# Designing a minibinder against a Pseudomonas I78 family protein

The target was a peptidase inhibitor I78 family protein from Pseudomonas, possibly a single domain of it.

Target sequence: MSIDLQQHLDTAKQYVGQQYSEELRAELANKTGLAVRPRGIGYIMTRDYNPARINLLVENEIITHVTMGN

Starting binder sequence: GPSEVLASAIDFVLLLYSDLGDERGVKAALRRLLDARTADEARRVIREVLPKSGLSDEYVDVLAEAAVEPEAREFYRRVLSGDIREAIREAYAQ

Computed backbone of the complex, before any changes:
């Protein structure tokens, strides 16, 4: 993983433990310049392949983990 | 966090849930996927269980290549043996 992508992933990890909202999604997207999406049961999944996307795993409305990639 | 293989396997479970809407259907699809022994077989299963998904060919390839790896197959067996949410939580805790 490149240093730039690792830096963005580290930024996203600061959101773990917070309640997911569209405002938080948009804030993280603005900070990193990358697409951000929630993942979890009940969330609509995008179907394109995007290896530079930040994924926010959401469980019971709380961001539990972050990953990068499709 | 999860490896690329495990993250892809979790993606597939979430895609199934999004399209099928229930746990029973998700588990039935995973049983079919576990019967696949090669990436080509896995690709066919993925297209059969998600026929209207709109997934790019590249995304299908990523999912299929992951599905034949031991780590992904272990995760799918864990999903089948219990609660899907718990299996996902455990996988992300790795």
């Amino acid at each position: 993983m490149s240093i730039d992508l690792q830096q963005h992933l580290d930024t996203a990890k600061q959101y773990v433990g917070q309640q997911y909202s569209e405002e938080l999604r948009a804030e993280l997207a603005n900070k990193t310049g990358l697409a951000v999406r929630p993942r979890g049961i009940g969330y609509i999944m995008t179907r394109d392949y995007n290896p530079a996307r930040i994924n926010l795993l959401v469980e019971n409305e709380i961001i539990t983990h972050v990953t990068m990639g499709n | 966090g999860p490896s690329e293989v495990l993250a892809s396997a979790i993606d597939f479970v979430l895609l199934l849930y999004s399209d099928l809407g229930d746990e029973r259907g998700v588990k039935a699809a995973l049983r079919r996927l576990l019967d696949a022994r090669t990436a080509d077989e896995a690709r066919r299963v993925i297209r059969e269980v998600l026929p209207k998904s709109g997934l790019s060919d590249e995304y299908v390839d990523v999912l299929a290549e992951a599905a034949v790896e031991p780590e992904a197959r272990e995760f799918y067996r864990r999903v089948l043996s219990g609660d899907i949410r718990e299996a996902i939580r455990e996988a992300y805790a790795q």

Every structure and binding effect described here was predicted by computation, and none was measured at the bench.

## The first helix and the C-terminal end

A7N on the target: a probable large improvement. The binder's A7, in helix 1, had only grazed target R39, whereas N7 hydrogen-bonded to it through both backbone and side chain. Binder S8 also gained a hydrogen bond to target N70. A short amide apparently suited this polar site better than a methyl group. This mutant became the parent sequence, the best design so far and the base for further replacements.

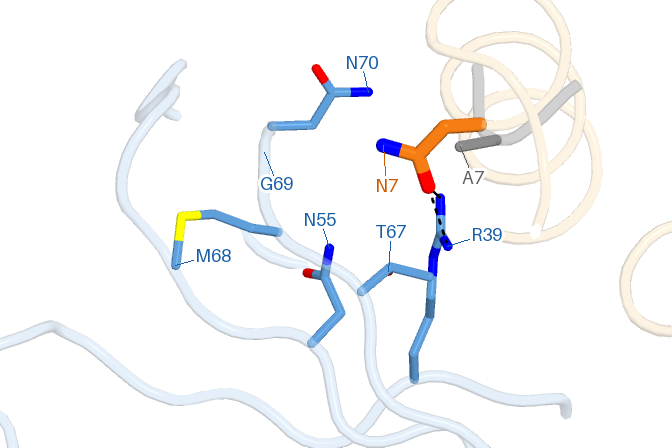
A7N near target R39, T67 and N70, with the old side chain gray, the new one orange and target residues blue. Throughout, dashed lines are the polar contacts of just the one model drawn; a bond that most other predictions lack is treated as absent in the text.

S8G with Y92W was likely a large setback, and the parent sequence stood. Glycine removed the binder hydroxyl that bonded to target N70. In helix 6, Y92 had hydrogen-bonded to target R39 and rested against L57, H65 and T67; tryptophan lay against only R39 and L57. Either a helix loosened by glycine or a poorly seated larger ring could have contributed.

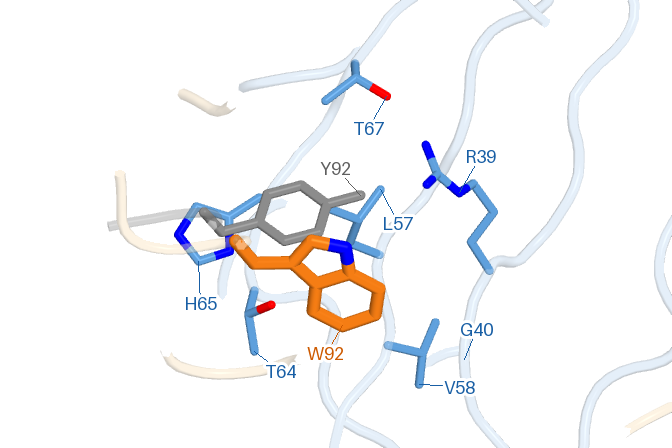
Y92W beside target R39, L57, H65 and T67.

The N7L and Y17A mutant was predicted to bind far less tightly than the parent sequence and was discarded. Leucine touched target T67 but lost the hydrogen bonds to R39, while alanine scarcely reached target I41, which the tyrosine had covered. The costs of the polar and hydrophobic losses could not be separated.

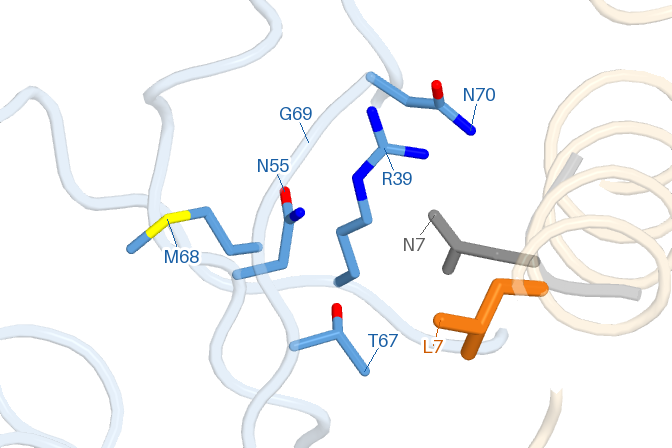
N7L among target R39, T67, M68 and G69.

## Around the target's R47 loop

When D19Q and S56L went into the binder, predicted affinity fell, and neither was kept. Binder D19 had formed a salt bridge with target R47, but neutral glutamine found no lasting partner. In a binder loop, L56 preserved the main-chain hydrogen bond to R47 and added contact with target D48. The lost charge pairing was a plausible cause, though it was not tested alone.

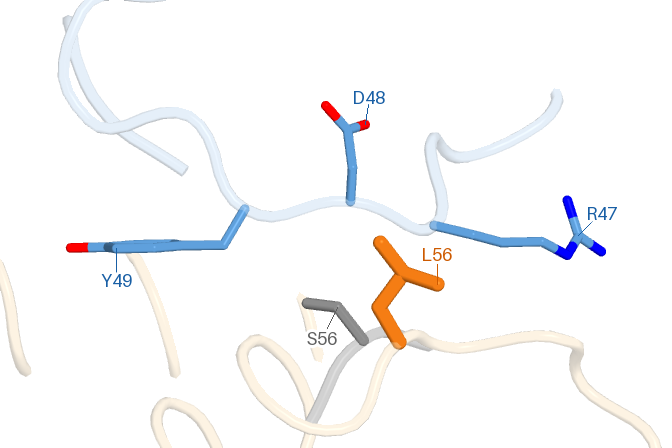
S56L alongside target R47, D48 and Y49.

L15F on the target: a probable wash, leaving the parent sequence unchanged. Like leucine, the ring lay against target M45 and R47. Binder Y59 gained a hydrogen bond to target R37, while binder P2 left target T67 and the backbones of binder N7 and S56 lost their bonds to target R39 and R47. The extra bulk seemed tolerated without net benefit.

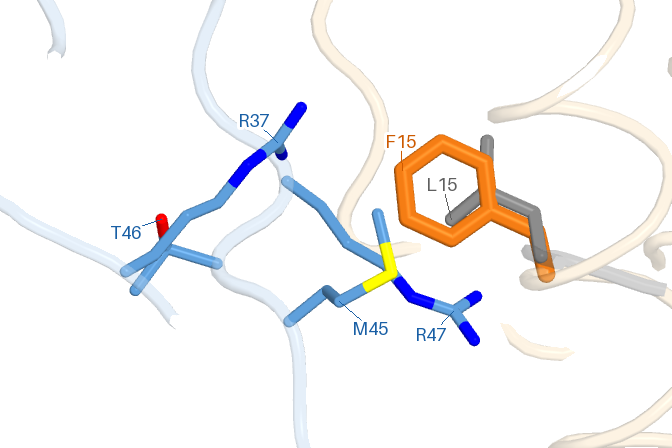
L15F near target R37, M45 and R47.

## Helix 6 and the target's strands

R85E was likely a wash and was not adopted. The binder's arginine had leaned on target I41, whereas the glutamate only brushed target Y49, with the binder docked differently. That shift made the result hard to read as a local charge preference.

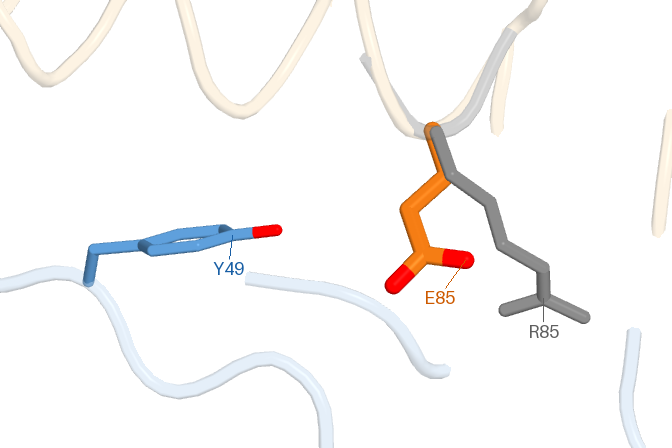
R85E and target Y49, with the old binder superimposed on the new pose.

Taken alone, the Y92F mutant was expected to bind about as tightly as the parent sequence, which was retained. Removing the hydroxyl cost the hydrogen bond to target R39, but the ring stayed against target L57, H65 and T67. The ring therefore seemed to supply most of this residue's value.

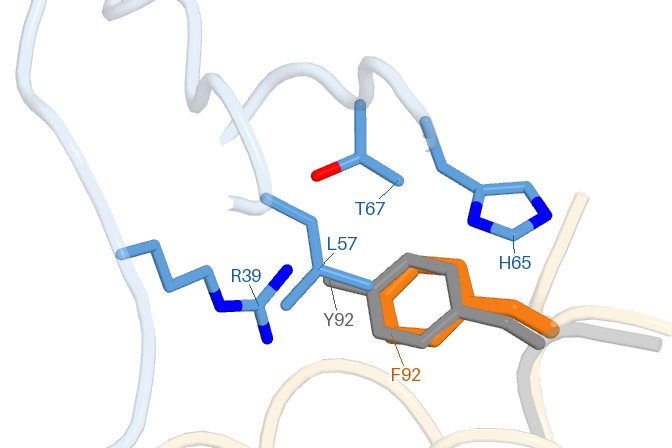
Y92F with target R39, L57, H65 and T67.

When I10T and R89D were introduced, modelled affinity dropped, so both were set aside. Binder I10 had contacted target R39, while threonine merely skimmed target N70. Binder R89 had formed a salt bridge with target E59; aspartate instead hydrogen-bonded to target Y49 in an altered binding orientation. Repulsion from E59 may have encouraged the move, as may the smaller side chain at position 10.

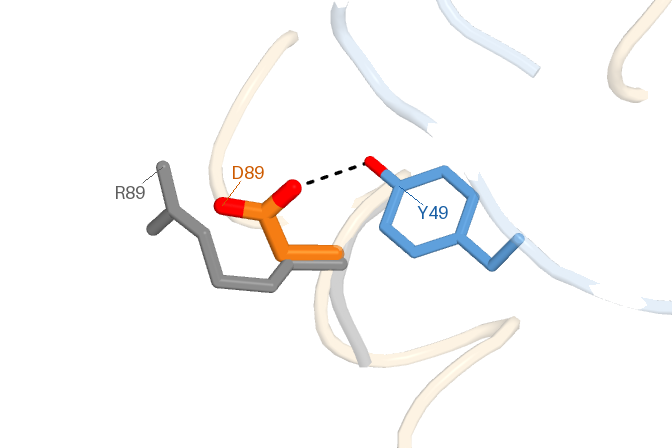
R89D and target Y49, with the old binder overlaid on the new pose.

Y92E on the target: a probable impairment, and it was not carried forward. Glutamate formed a salt bridge with target R39 and still touched L57 and H65, but no longer T67. Backbone hydrogen bonds from binder N7 and S56 also disappeared. Read alongside Y92F, this suggested that a charge pair could not make up for the aromatic surface.

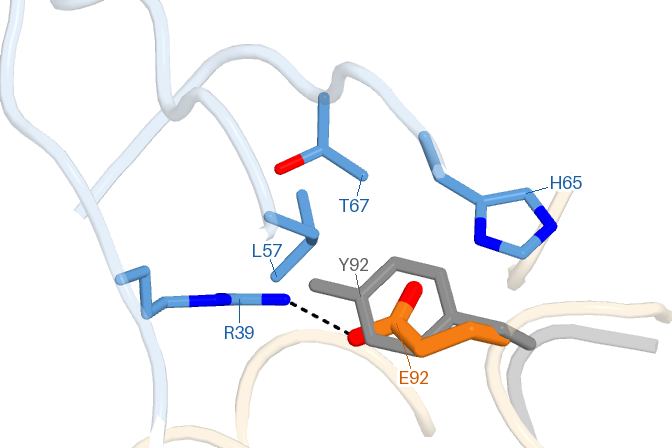
Y92E facing target R39, L57, H65 and T67.

## The target's loops and C-terminal segment

Y59W was likely a wash, so tyrosine stayed. From binder helix 4, either ring lay against target R47, D48, Y49 and N70, and the larger one found no new partner. Binder N7 lost its backbone bond to target R39, apparently at little cost.

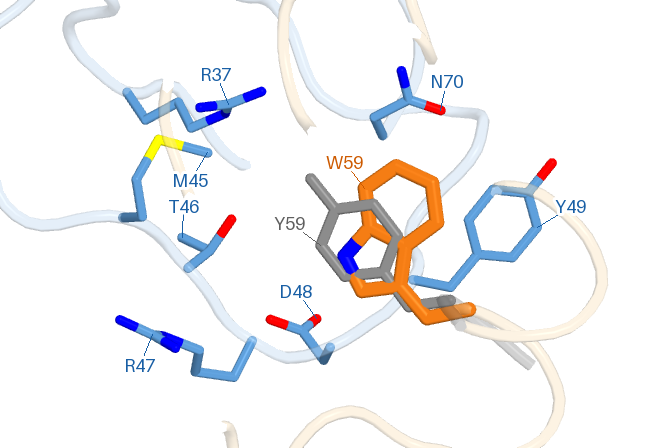
Y59W among target R47, D48, Y49 and N70.

The N7M and L55W mutant was predicted to bind much more weakly than the parent sequence and was dropped. Methionine traded the hydrogen bonds to target R39 for contact with T67, while tryptophan met target R47 as leucine had. Despite new contacts elsewhere, binder S8 lost its bond to target N70 and binder D11 its salt bridge with target R37. Disruption of this polar cluster was a reasonable explanation, although W55 could have shared the blame.

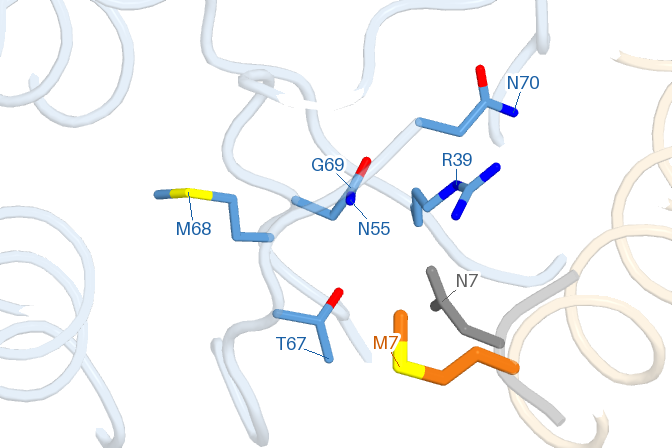
N7M near target R39, T67 and N70.

When S18Q and A39P went in, predicted affinity rose, and this mutant became the parent sequence. Binder S18 had hardly reached the target loop, but the longer glutamine settled against target I44 and M45 and hydrogen-bonded to the M45 backbone. Binder position 39, in helix 3, made no persistent target contact before or after. The contacts pointed to Q18, although an indirect effect of proline could not be excluded.

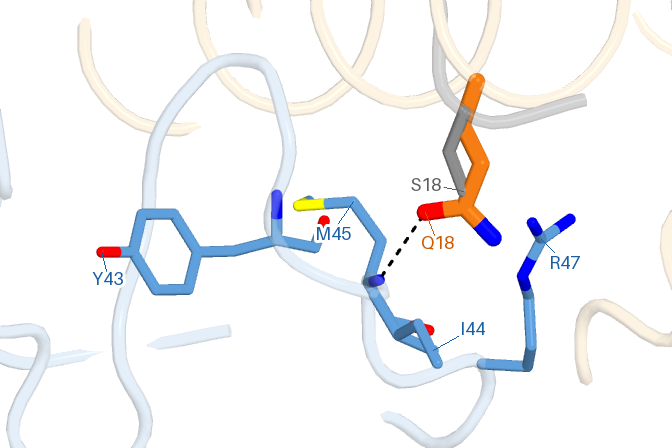
S18Q beside target Y43, I44, M45 and R47.

P2I with Y92F on the target: a probable improvement, and both entered the parent sequence. Near the binder's N terminus, isoleucine touched target T67 as proline had. F92 again gave up the bond to target R39 while staying against L57, H65 and T67. Binder N7 gained a hydrogen bond to the target's M68 backbone, and binder I88 reached target L57, though binder L14 left target I41. Since Y92F had been neutral in an earlier parent, the gain may have come from P2I or from the combination.

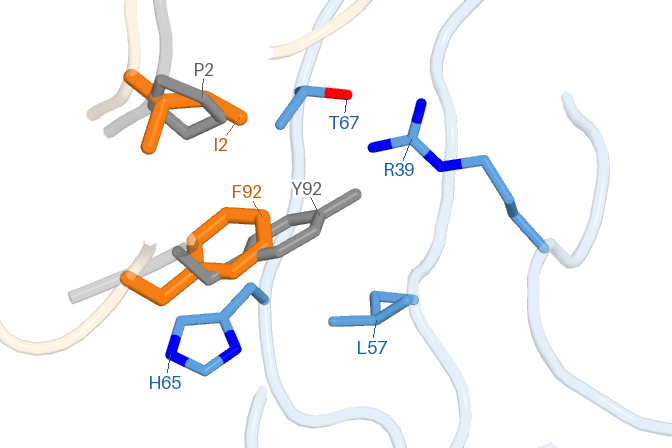
Y92F and P2I with target R39, L57, H65 and T67.

N7Y with S8T was likely a major setback and was rejected. In the parent sequence, N7 hydrogen-bonded to target R39 and T67 and to the backbone of M68 and G69. Tyrosine simply rested on target T67 and N70. Because T8 preserved the hydrogen bond to N70, the bulky ring displacing the amide's network was the likelier cause.

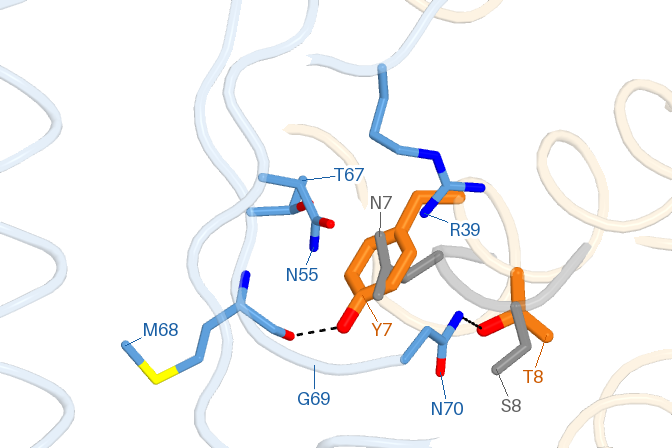
N7Y and S8T among target R39, T67, M68, G69 and N70.

## Across the binding face

The L55E and F92L mutant was expected to bind far less tightly than the parent sequence, which was kept. Binder E55 added a salt bridge with target R47, but nearby binder S53 lost its backbone bond to that arginine. L92 touched target L57 and H65 without reaching T67. The new charge may have been costly to bury, or the missing ring may have mattered more.

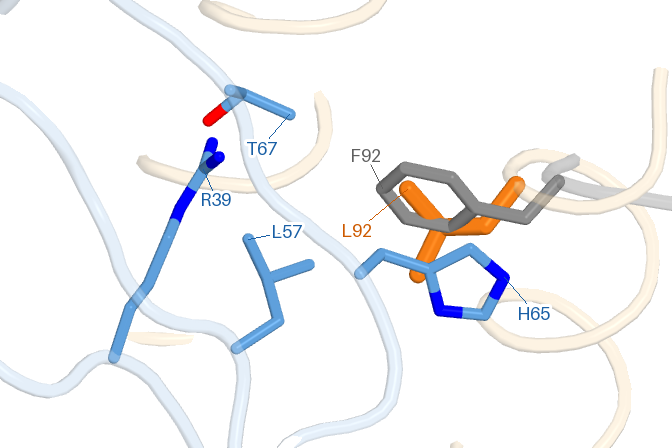
F92L near target L57, H65 and T67.

When L14Y and Y59F were combined, computed affinity fell sharply, and neither was retained. Binder Y14 kept leucine's contacts with target R39, G40 and M45 and added I41, while F59 kept tyrosine's partners, target R47, Y49 and N70. These local contacts did not explain the fall. However, binder N7 lost bonds to target R39 and G69, and binder Q18 no longer nestled against target M45, hinting that helix 1 sat less well.

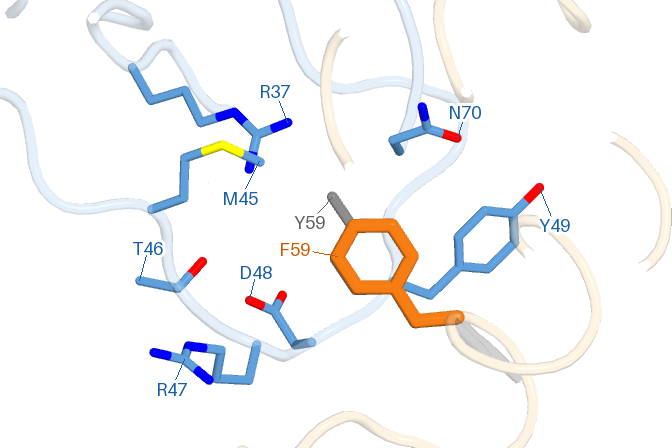
Y59F beside target R47, Y49 and N70.

L14I on the target: a probable large impairment, so leucine remained. Isoleucine still met target G40 and M45 but lost R39. Binder N7 lost its bond to target G69, and binder Q18 and I88 lost their close fit with target M45 and L57, respectively. As the two side chains are isomers, this isolated replacement suggested that shape mattered here beyond hydrophobicity.

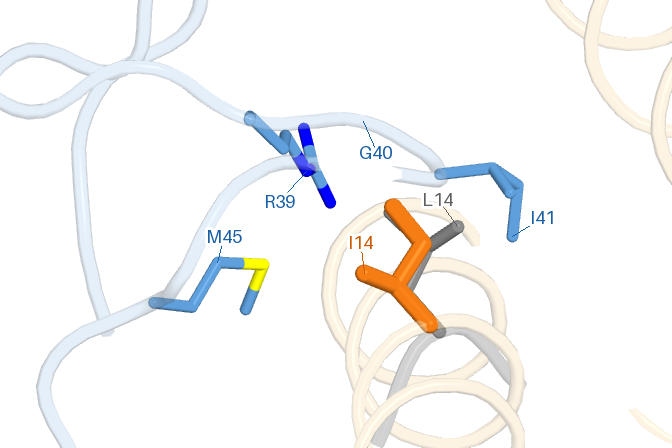
L14I with target R39, G40, I41 and M45.

The N7L and Q18A mutant was predicted to bind much less tightly than the parent sequence and was discarded. Leucine replaced the asparagine's hydrogen-bond network with simple contact at target G69, and alanine fell short of target I44 and M45. Both replacements removed amides that had bonded to the target's backbone, so both plausibly contributed.

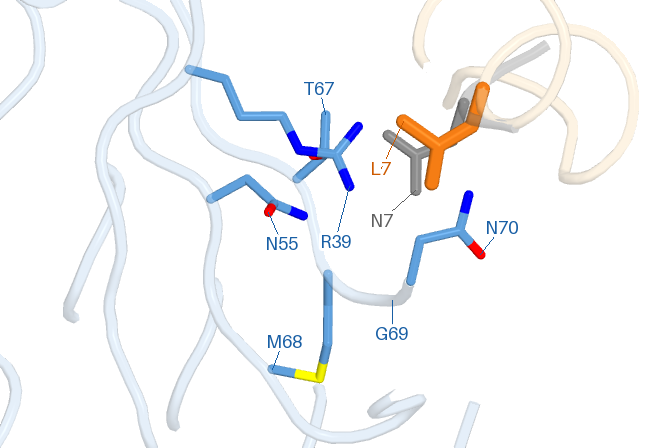
N7L alongside target R39, T67, M68 and G69.

## The interface as a whole

The best design overall carried P2I, N7 from A7N, S18Q, A39P and Y92F. It was predicted to bind far better than the starting design, and its interface was modelled with confidence.

Final binder sequence: GISEVLNSAIDFVLLLYQDLGDERGVKAALRRLLDARTPDEARRVIREVLPKSGLSDEYVDVLAEAAVEPEAREFYRRVLSGDIREAIREAFAQ

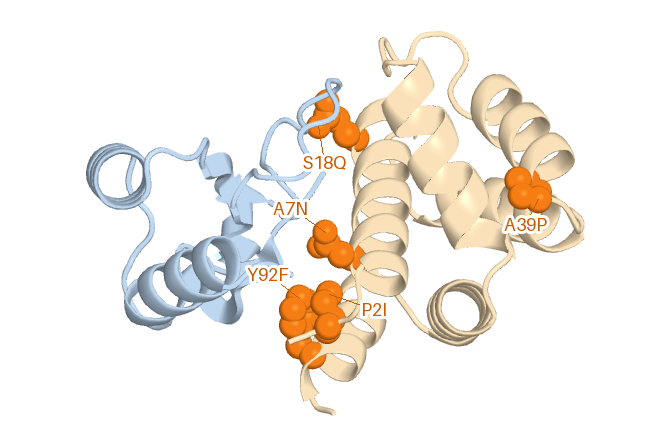
The final complex, with the target pale blue, the binder pale orange and side chains that differ from the start as orange spheres.

Above all, the predictions favored asparagine at binder position 7, where a compact amide could bond to target R39, T67 and the M68 and G69 backbone. Further along helix 1, they favored leucine at 14 against target R39, G40 and M45. Paired replacements also supported a hydroxyl at 8 for target N70, glutamine at 18 for the target's M45 backbone and an acid at 19 for target R47. Binder D11 paired with target R37 and R39 but was never varied.

In helix 6, the favored designs placed phenylalanine or tyrosine at 92 over target L57, H65 and T67, and kept arginine at 89 opposite target E59. Isoleucine at binder position 2 may have helped beside target T67. Binder positions 15 and 59 accepted larger aromatic side chains without predicted gain.

The predictions argued most directly against isoleucine at binder position 14 and glutamate at 92. Every mutant with a large hydrophobic residue at 7 also fared far worse, although each carried a second replacement. New salt bridges did not rescue mutants that gave up aromatic contact and existing hydrogen bonds.